# Side-chain replacements in a minibinder for a YopX domain protein

The target is a YopX protein domain-containing protein.

Target sequence: MQAGKYYVGDLCYVLNDRWDEVCDLIIVDHKCLDGEFELKDGTRFAIYGTKWGDGVYRDQHGNGYPVDSGSIGCVLVEDITEGELDDGLGNIFDFKESFTTDSDDGIIQIGDVEIDTRGESDDEEDYDEYFDEEE

Starting binder sequence: QTERERRPEIRKVLFEMLSDEELRLYYRLKYNRNFAKDGPSAKEAKERFEQISERAIKGEISPEEAAEEIRAEVRAYMAANQ

Computed backbone of the complex, before any changes:
Amino acid sequence: MQAGKYYVGDLCYVLNDRWDEVCDLIIVDHKCLDGEFELKDGTRFAIYGTKWGDGVYRDQHGNGYPVDSGSIGCVLVEDITEGELDDGLGNIFDFKESFTTDSDDGIIQIGDVEIDTRGESDDEEDYDEYFDEEE
Amino acid sequence: QTERERRPEIRKVLFEMLSDEELRLYYRLKYNRNFAKDGPSAKEAKERFEQISERAIKGEISPEEAAEEIRAEVRAYMAANQ
Repeated sequence: MQAGKYYVGDLCYVLNDRWDEVCDLIIVDHKCLDGEFELKDGTRFAIYGTKWGDGVYRDQHGNGYPVDSGSIGCVLVEDITEGELDDGLGNIFDFKESFTTDSDDGIIQIGDVEIDTRGESDDEEDYDEYFDEEE
Repeated sequence: QTERERRPEIRKVLFEMLSDEELRLYYRLKYNRNFAKDGPSAKEAKERFEQISERAIKGEISPEEAAEEIRAEVRAYMAANQ
């Protein structure tokens, strides 16, 4: 992935206007694919399935990642349609250099950001609070 | 089995039972946050998917029963919106 400012989190919140195309790219041969993809407009994204599907996951810094589509990924903030970033429940990172993305047994690596989806320590009420605090 | 463990089982059976076209439509409708684009029938379908999934997550129906119900709802939506 190129250097830049990225949204990291569930992409269903910030790519909702292009979600049909995302699904066409990742749902193939009875599988939900992980990896790096490119939309027709040139927008690149990475997407990886979580260990337990929906929930709230944490990175190594304690940042929260509420997940509704069972996945976590990244996309450049500049490639997010105006207004949709406000619906994003993930986090913003500025990657100064090009970086790689990967997943191994539910440990999602996005550059130097590591989201261990195996160890979800979730209070379901805190999960609902994440969603209910949007205005 | 716990609710946490049932989620991936339901998803596994769903992906085995539904066609790619059915899965894409299911994903589009379930995670739709813009109902103005797709109208009230899409909202109703999403609500039914959520109710079916909740019953299966709680263990009230099997993963296979949930996948069969979801497939029926997807096919009904396809028939009504083609």

All structures and binding effects described here were computed, not measured.

## Helix 2 and the start of helix 1

Step 1 made the replacement Asp20Glu, and the binder was predicted to bind worse. Binder Asp20, in helix 2, had hydrogen-bonded to the backbone of target Asp29 and His30. The longer glutamate lost the His30 bond and brought its charge near Asp29, probably causing repulsion. The starting sequence remained the working design.

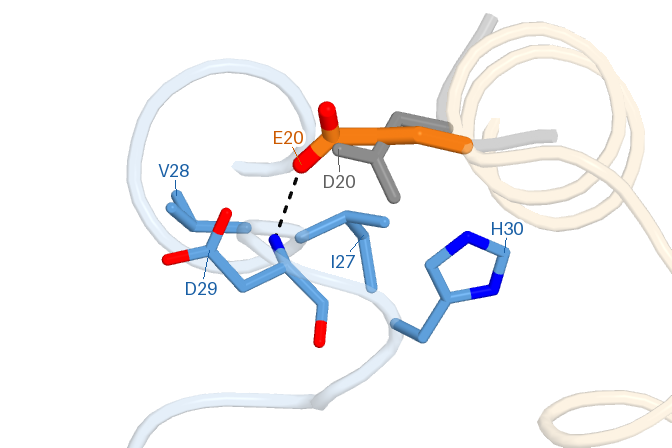
Binder Asp20Glu beside target Val28, Asp29 and His30, with the old side chain gray, the new one orange and target residues blue. Each close-up shows one of several predicted models, with close polar atoms joined by dashes; some don't hold up in repeat predictions, and the text doesn't count them.

Step 2 assessed Arg4Gln with Arg7Leu in helix 1; the variant was modelled as binding less strongly than the working design. Binder Arg4 had rested against target Trp52 and formed a salt bridge with Glu120, whereas glutamine only grazed them. Position 7 made little contact either way. Lost charge may have mattered, but the two effects could not be separated.

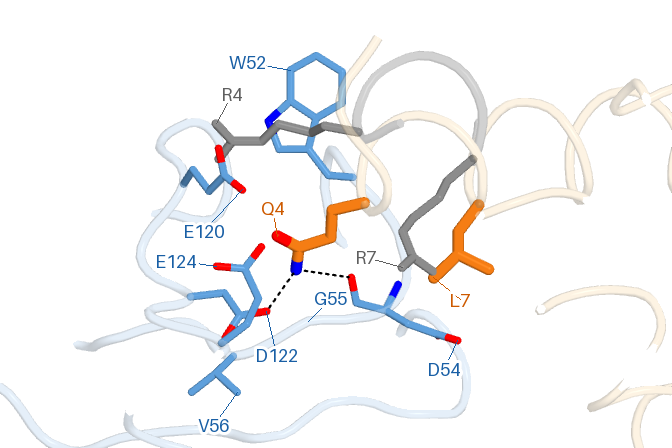
Binder Arg4Gln and Arg7Leu near target Trp52, Asp54 and Glu120.

When step 3 introduced Arg4Phe and Arg28Tyr, predicted binding weakened. Both rings kept a contact, with target Trp52 and Asp20 respectively, but the salt bridges to target Glu120 and Asp20 disappeared. Neutral rings seemed poor substitutes for positive charges on this acidic surface.

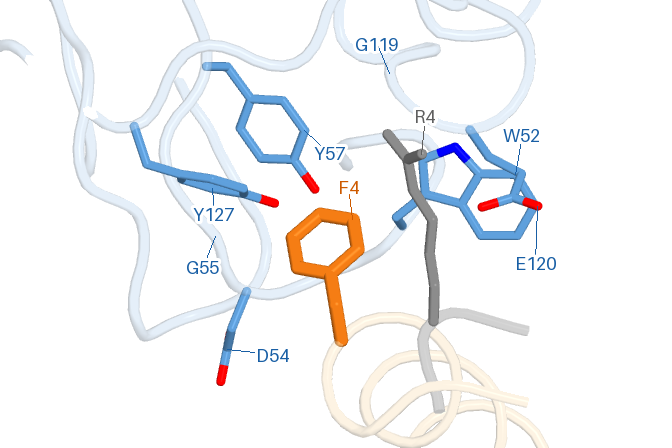
Binder Arg4Phe near target Trp52 and Glu120.

With Leu23Tyr in place at step 4, the binder appeared in the model to underperform the working design. Either side chain touched target Ile27, but nearby contacts shifted: binder Tyr27 and Tyr31 lost their backbone hydrogen bonds to target Trp19 and Asn16. The larger ring may have changed how helix 2 sat.

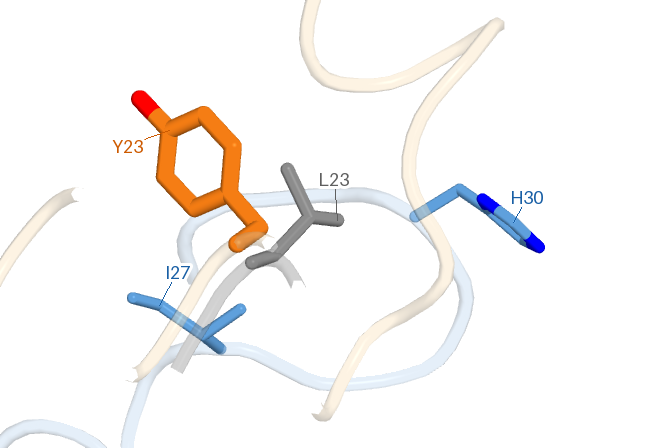
Binder Leu23Tyr beside target Ile27 and His30.

After Arg24Phe in step 5, the binder showed a large loss in predicted affinity. Binder Arg24, in helix 2, had paired with target Asp24, lain against Ile27 and hydrogen-bonded to its backbone. Phenylalanine touched target Asp20, Cys23 and Asp24, but its ring could supply neither the charge nor the hydrogen bond.

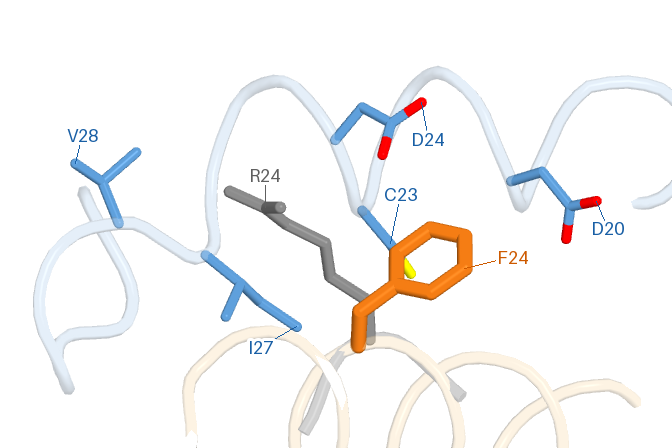
Binder Arg24Phe among target Asp20, Cys23, Asp24 and Ile27.

## Helix 1 and the connecting loop

Step 6 made Arg4Tyr and Leu18Asn, and the binder was expected to bind worse. Tyrosine met target Trp52 and Ser121 but gave up the Glu120 salt bridge. Binder residue 18, in the loop after helix 1, still bonded to target His30 through its backbone, so the clearer change was at position 4, though neither replacement was isolated.

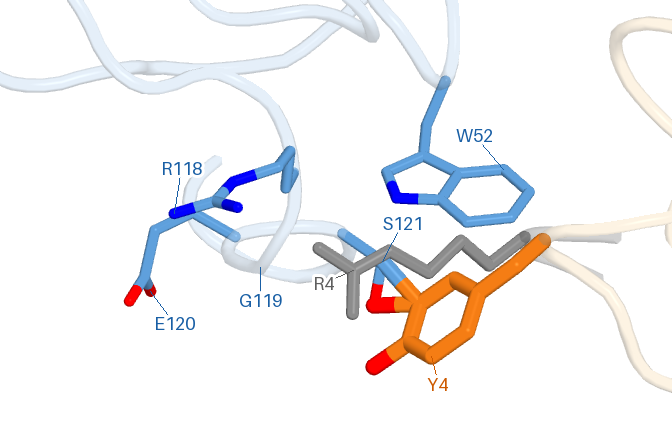
Binder Arg4Tyr near target Trp52, Glu120 and Ser121.

Step 7 assessed Phe15Tyr with Leu18Ala; computed binding was far weaker than for the working design. Binder Phe15, in helix 1, had lain against target His30, Lys31 and Cys32. Tyrosine lost the close fit with His30, although the backbones of both positions still bonded to it. These modest changes did not explain so large a drop.

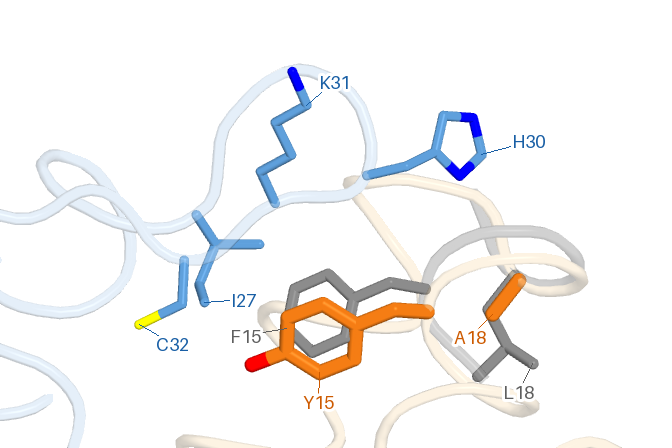
Binder Phe15Tyr and Leu18Ala near target His30, Lys31 and Cys32.

When step 8 introduced Leu18Phe and Arg28Tyr, modelled binding weakened. Binder residue 18 again kept its backbone bond. Tyr28 reached target Trp19 as well as Asp20 but lost the salt bridge, a possible cost shared with step 3.

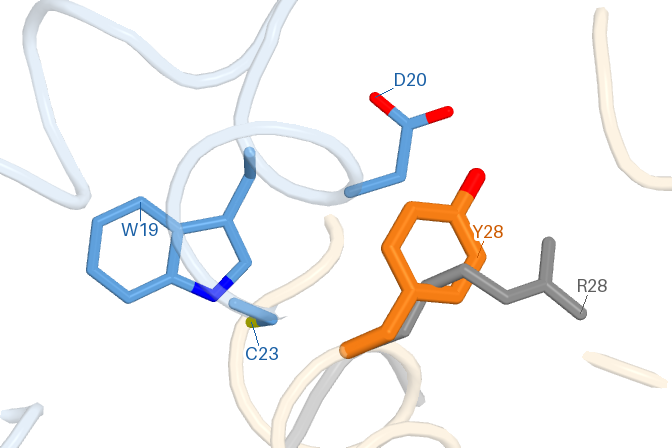
Binder Arg28Tyr beside target Trp19 and Asp20.

With Arg4Met alone at step 9, the binder was predicted to fall short of the working design. Methionine touched both target Trp52 and Glu120, yet could not form a salt bridge. This isolated replacement suggested that arginine's charge mattered beyond its length, consistent with the glutamine, phenylalanine and tyrosine variants.

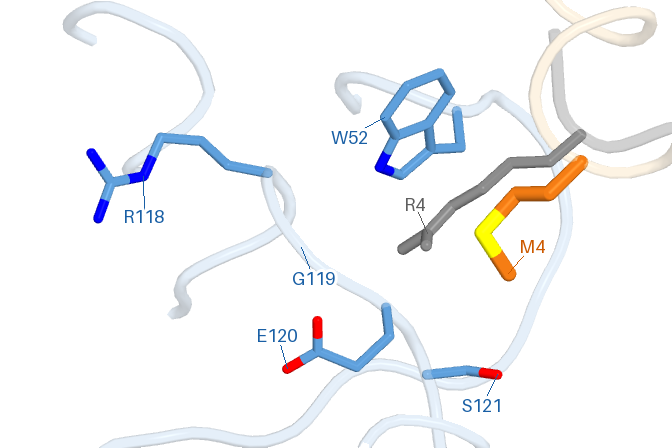
Binder Arg4Met near target Trp52 and Glu120.

## Both helices and the loop after helix 2

After Asp20Glu and Tyr31Phe in step 10, computed affinity fell. Binder Glu20 again lay near the like-charged target Asp29. Phe31, in helix 2, retained tyrosine's contacts with target Trp19, Asp68 and Ser69 but lost the backbone bond to Asn16. Since Asp20Glu had been unfavorable alone, the effect of removing the hydroxyl remained uncertain.

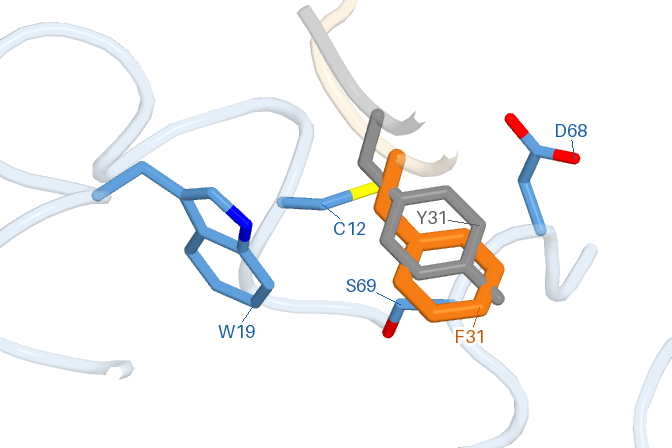
Binder Tyr31Phe among target Trp19, Asp68 and Ser69.

Step 11 made Glu5Met in helix 1, and the binder was predicted to bind worse. Glutamate had only brushed target Trp52, while methionine settled against it. That added contact did not account for the result; losing a polar side chain may have carried its own cost.

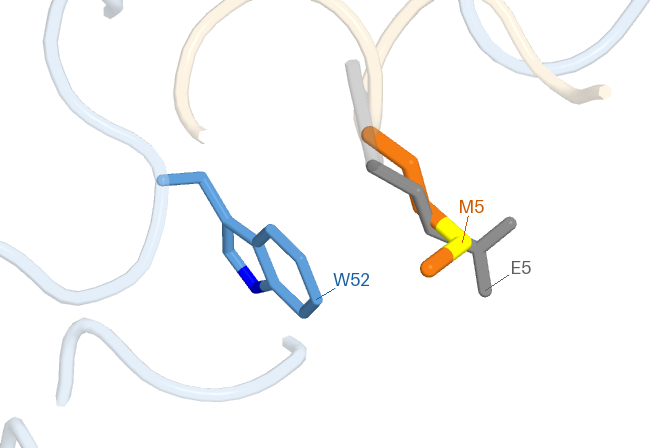
Binder Glu5Met beside target Trp52.

Step 12 assessed Arg24Glu; the variant was expected to bind far less strongly than the working design. The salt bridge with target Asp24 gave way to neighboring negative charges, and the hold on target Ile27 vanished. Together with step 5, this pointed to a need for arginine's charge and hydrogen-bonding reach.

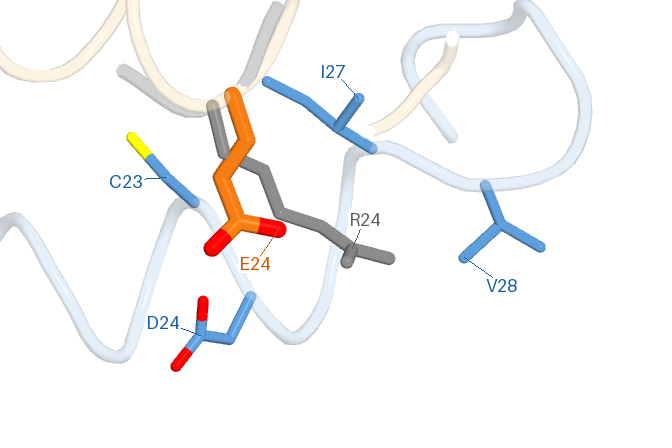
Binder Arg24Glu near target Cys23, Asp24 and Ile27.

When step 13 introduced Arg33Gln, predicted binding stayed about the same. Binder Arg33, in the loop after helix 2, had touched target Tyr13 and Asn16. Glutamine kept Tyr13 and hydrogen-bonded to Asp68 and, through its backbone, to Asn16, while binder Tyr31 lost its Asn16 bond. Gains and losses perhaps balanced, and the working design kept arginine.

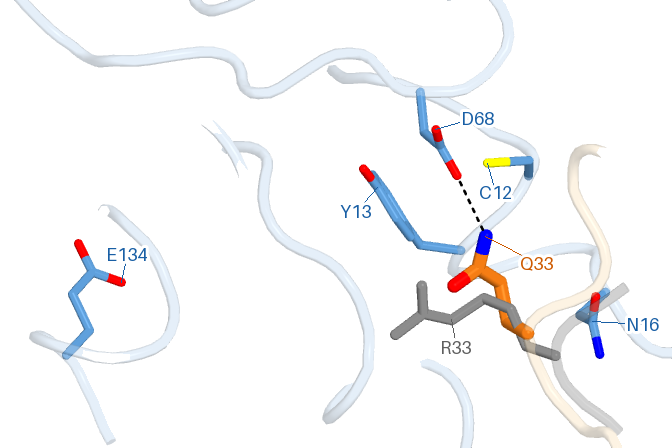
Binder Arg33Gln near target Tyr13, Asn16 and Asp68.

With Phe15Tyr and Asp38Tyr in place at step 14, the binder appeared in the model to outbind the working design. Tyr15 kept phenylalanine's contacts and added target Ile27. Binder loop residue 38, previously without a lasting contact, now hydrogen-bonded to target Asp20, and binder Arg33 gained a salt bridge with target Asp87. Neither replacement could be credited alone, especially as Tyr15 had also featured in step 7. Both entered the working design.

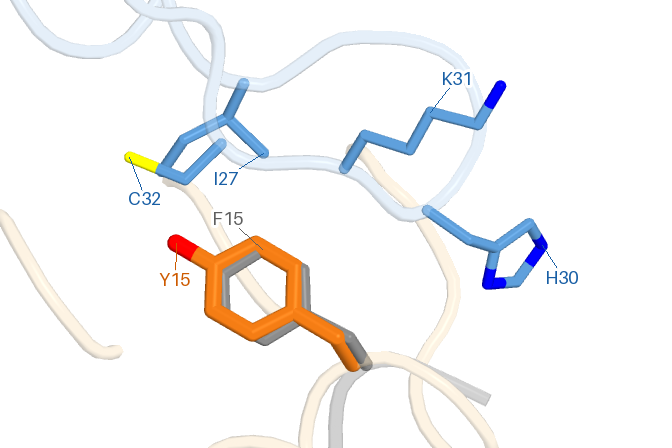
Binder Phe15Tyr beside target Ile27, His30, Lys31 and Cys32.

## The binder's N-terminal end

After Glu3Leu in step 15, predicted affinity dropped sharply relative to the new working design. Neither side chain at this helix 1 position held a steady contact with the target. Binder Tyr15 lost touch with target Ile27, but the contacts offered no clear explanation for the size of the effect.

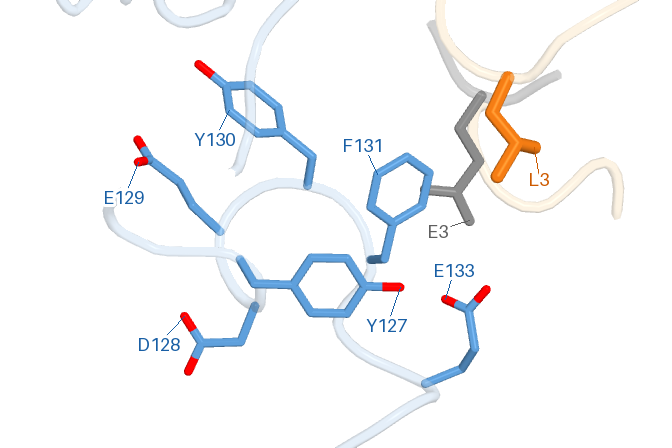
Binder Glu3Leu with target residues Tyr127 to Phe131 and Glu133.

Step 16 made Arg7Asn and Lys37His, and the binder was computed to bind much worse. In the working design, binder Arg7 formed a salt bridge with target Asp54, and loop residue Lys37 with target Asp20. Asparagine bonded instead to the backbone of target Trp52, and histidine made no lasting contact. Losing these charge pairs plausibly hurt, though their shares were unknown.

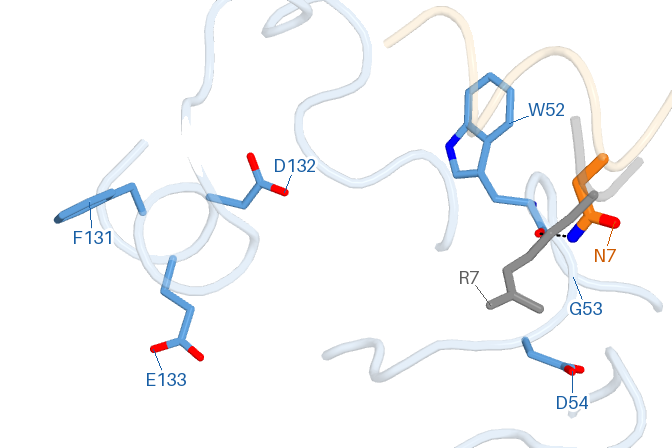
Binder Arg7Asn near target Trp52 and Asp54.

## The face of helix 2 toward target Trp19 and Ile27

Step 17 assessed Arg28Lys; the variant was predicted to bind more strongly than the working design. Binder Arg28 by now touched target Asp20 and paired with Asp24. Lysine kept both interactions and added target Cys23, while binder Tyr27 regained a backbone bond to target Trp19 that had lapsed in step 14. Unlike tyrosine, lysine preserved the charge, and its slimmer tip may have fitted better. It was carried forward.

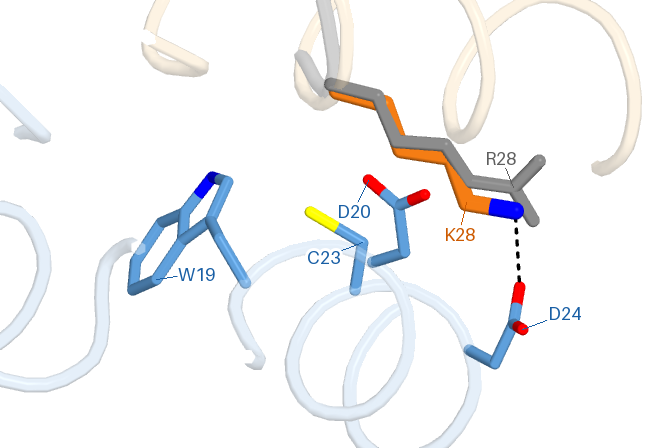
Binder Arg28Lys among target Trp19, Asp20, Cys23 and Asp24.

When step 18 introduced Leu23Tyr into this updated design, modelled binding weakened greatly. Tyrosine again touched only target Ile27, while binder Tyr27 picked up contacts with target Trp19, Cys23 and Ser69. The contacts alone did not explain the drop, but as in step 4, the ring seemed to shift its neighbors. Leucine stayed.

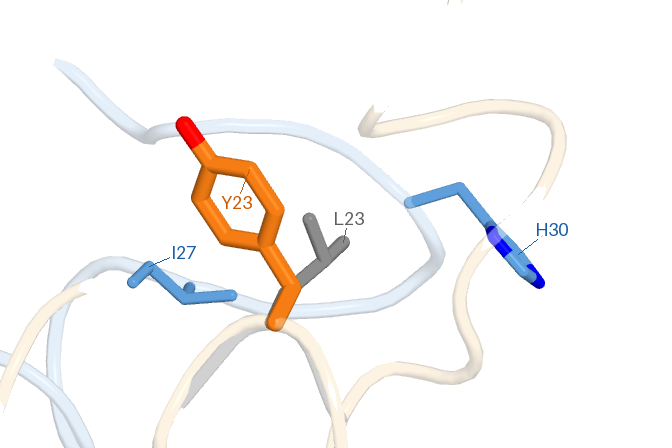
Binder Leu23Tyr near target Ile27 and His30.

With Tyr31His in place at step 19, the binder was predicted to surpass the working design. Histidine kept tyrosine's contacts with target Trp19, Asp68 and Ser69 and its hydrogen bonds with Asn16 and the Asp68 backbone. It also reached target Cys12 and hydrogen-bonded to Trp19. A compact ring with polar nitrogens, which phenylalanine lacks, probably suited this partly polar site. The replacement was kept.

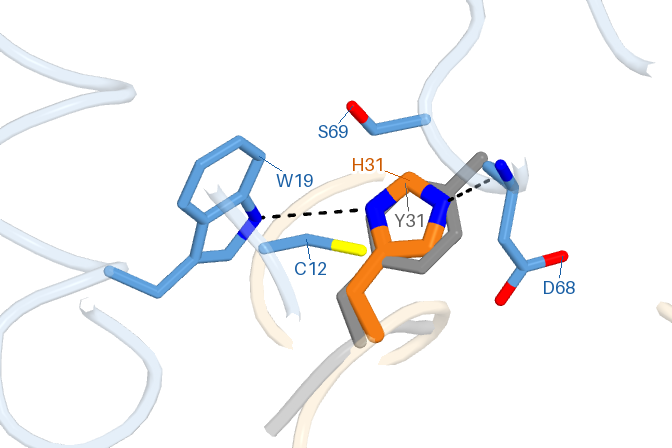
Binder Tyr31His among target Cys12, Trp19, Asp68 and Ser69.

## The interface as a whole

The best design combined Phe15Tyr, Arg28Lys, Tyr31His and Asp38Tyr. It was predicted to bind far better than the starting binder, with a confidently modelled interface.

Final binder sequence: QTERERRPEIRKVLYEMLSDEELRLYYKLKHNRNFAKYGPSAKEAKERFEQISERAIKGEISPEEAAEEIRAEVRAYMAANQ

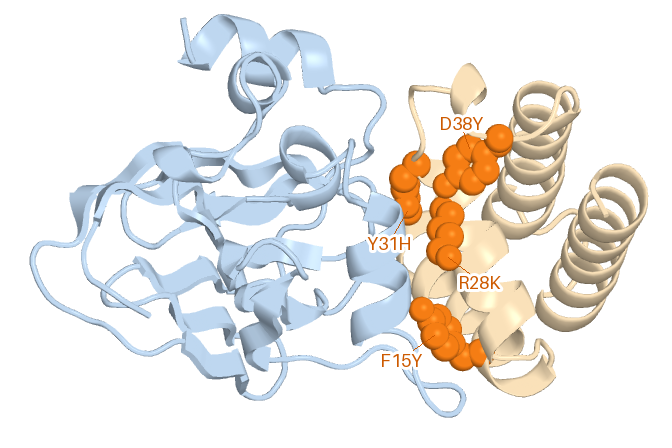
The final complex, with the target pale blue, the binder pale orange and side chains that differ from the start as orange spheres.

The predictions favored a binder anchored by helix 2. That meant a short aspartate at position 20 for the target's Asp29 and His30 backbone, leucine at 23 and arginine at 24 against target Ile27, lysine at 28 paired with target Asp24, and histidine at 31 beside target Trp19. Tyrosines at 15 and 38 were favored as a pair, the first lying along target Ile27 and His30 to Cys32, the second bonding to target Asp20.

Around this core, the predictions favored keeping Arg4 near target Trp52 and, less certainly, Arg7 and Lys37, although their salt bridges were absent from the final model. Position 33 tolerated glutamine when tested, but its arginine ultimately paired with target Glu84 and Asp87. The changes to avoid were a longer acid at 20, tyrosine at 23, an acid or phenylalanine at 24, and hydrophobic replacements at 3, 4 and 5. On this acidic target, well-placed positive charges and hydrogen bonds generally fared better in the models than added hydrophobic bulk.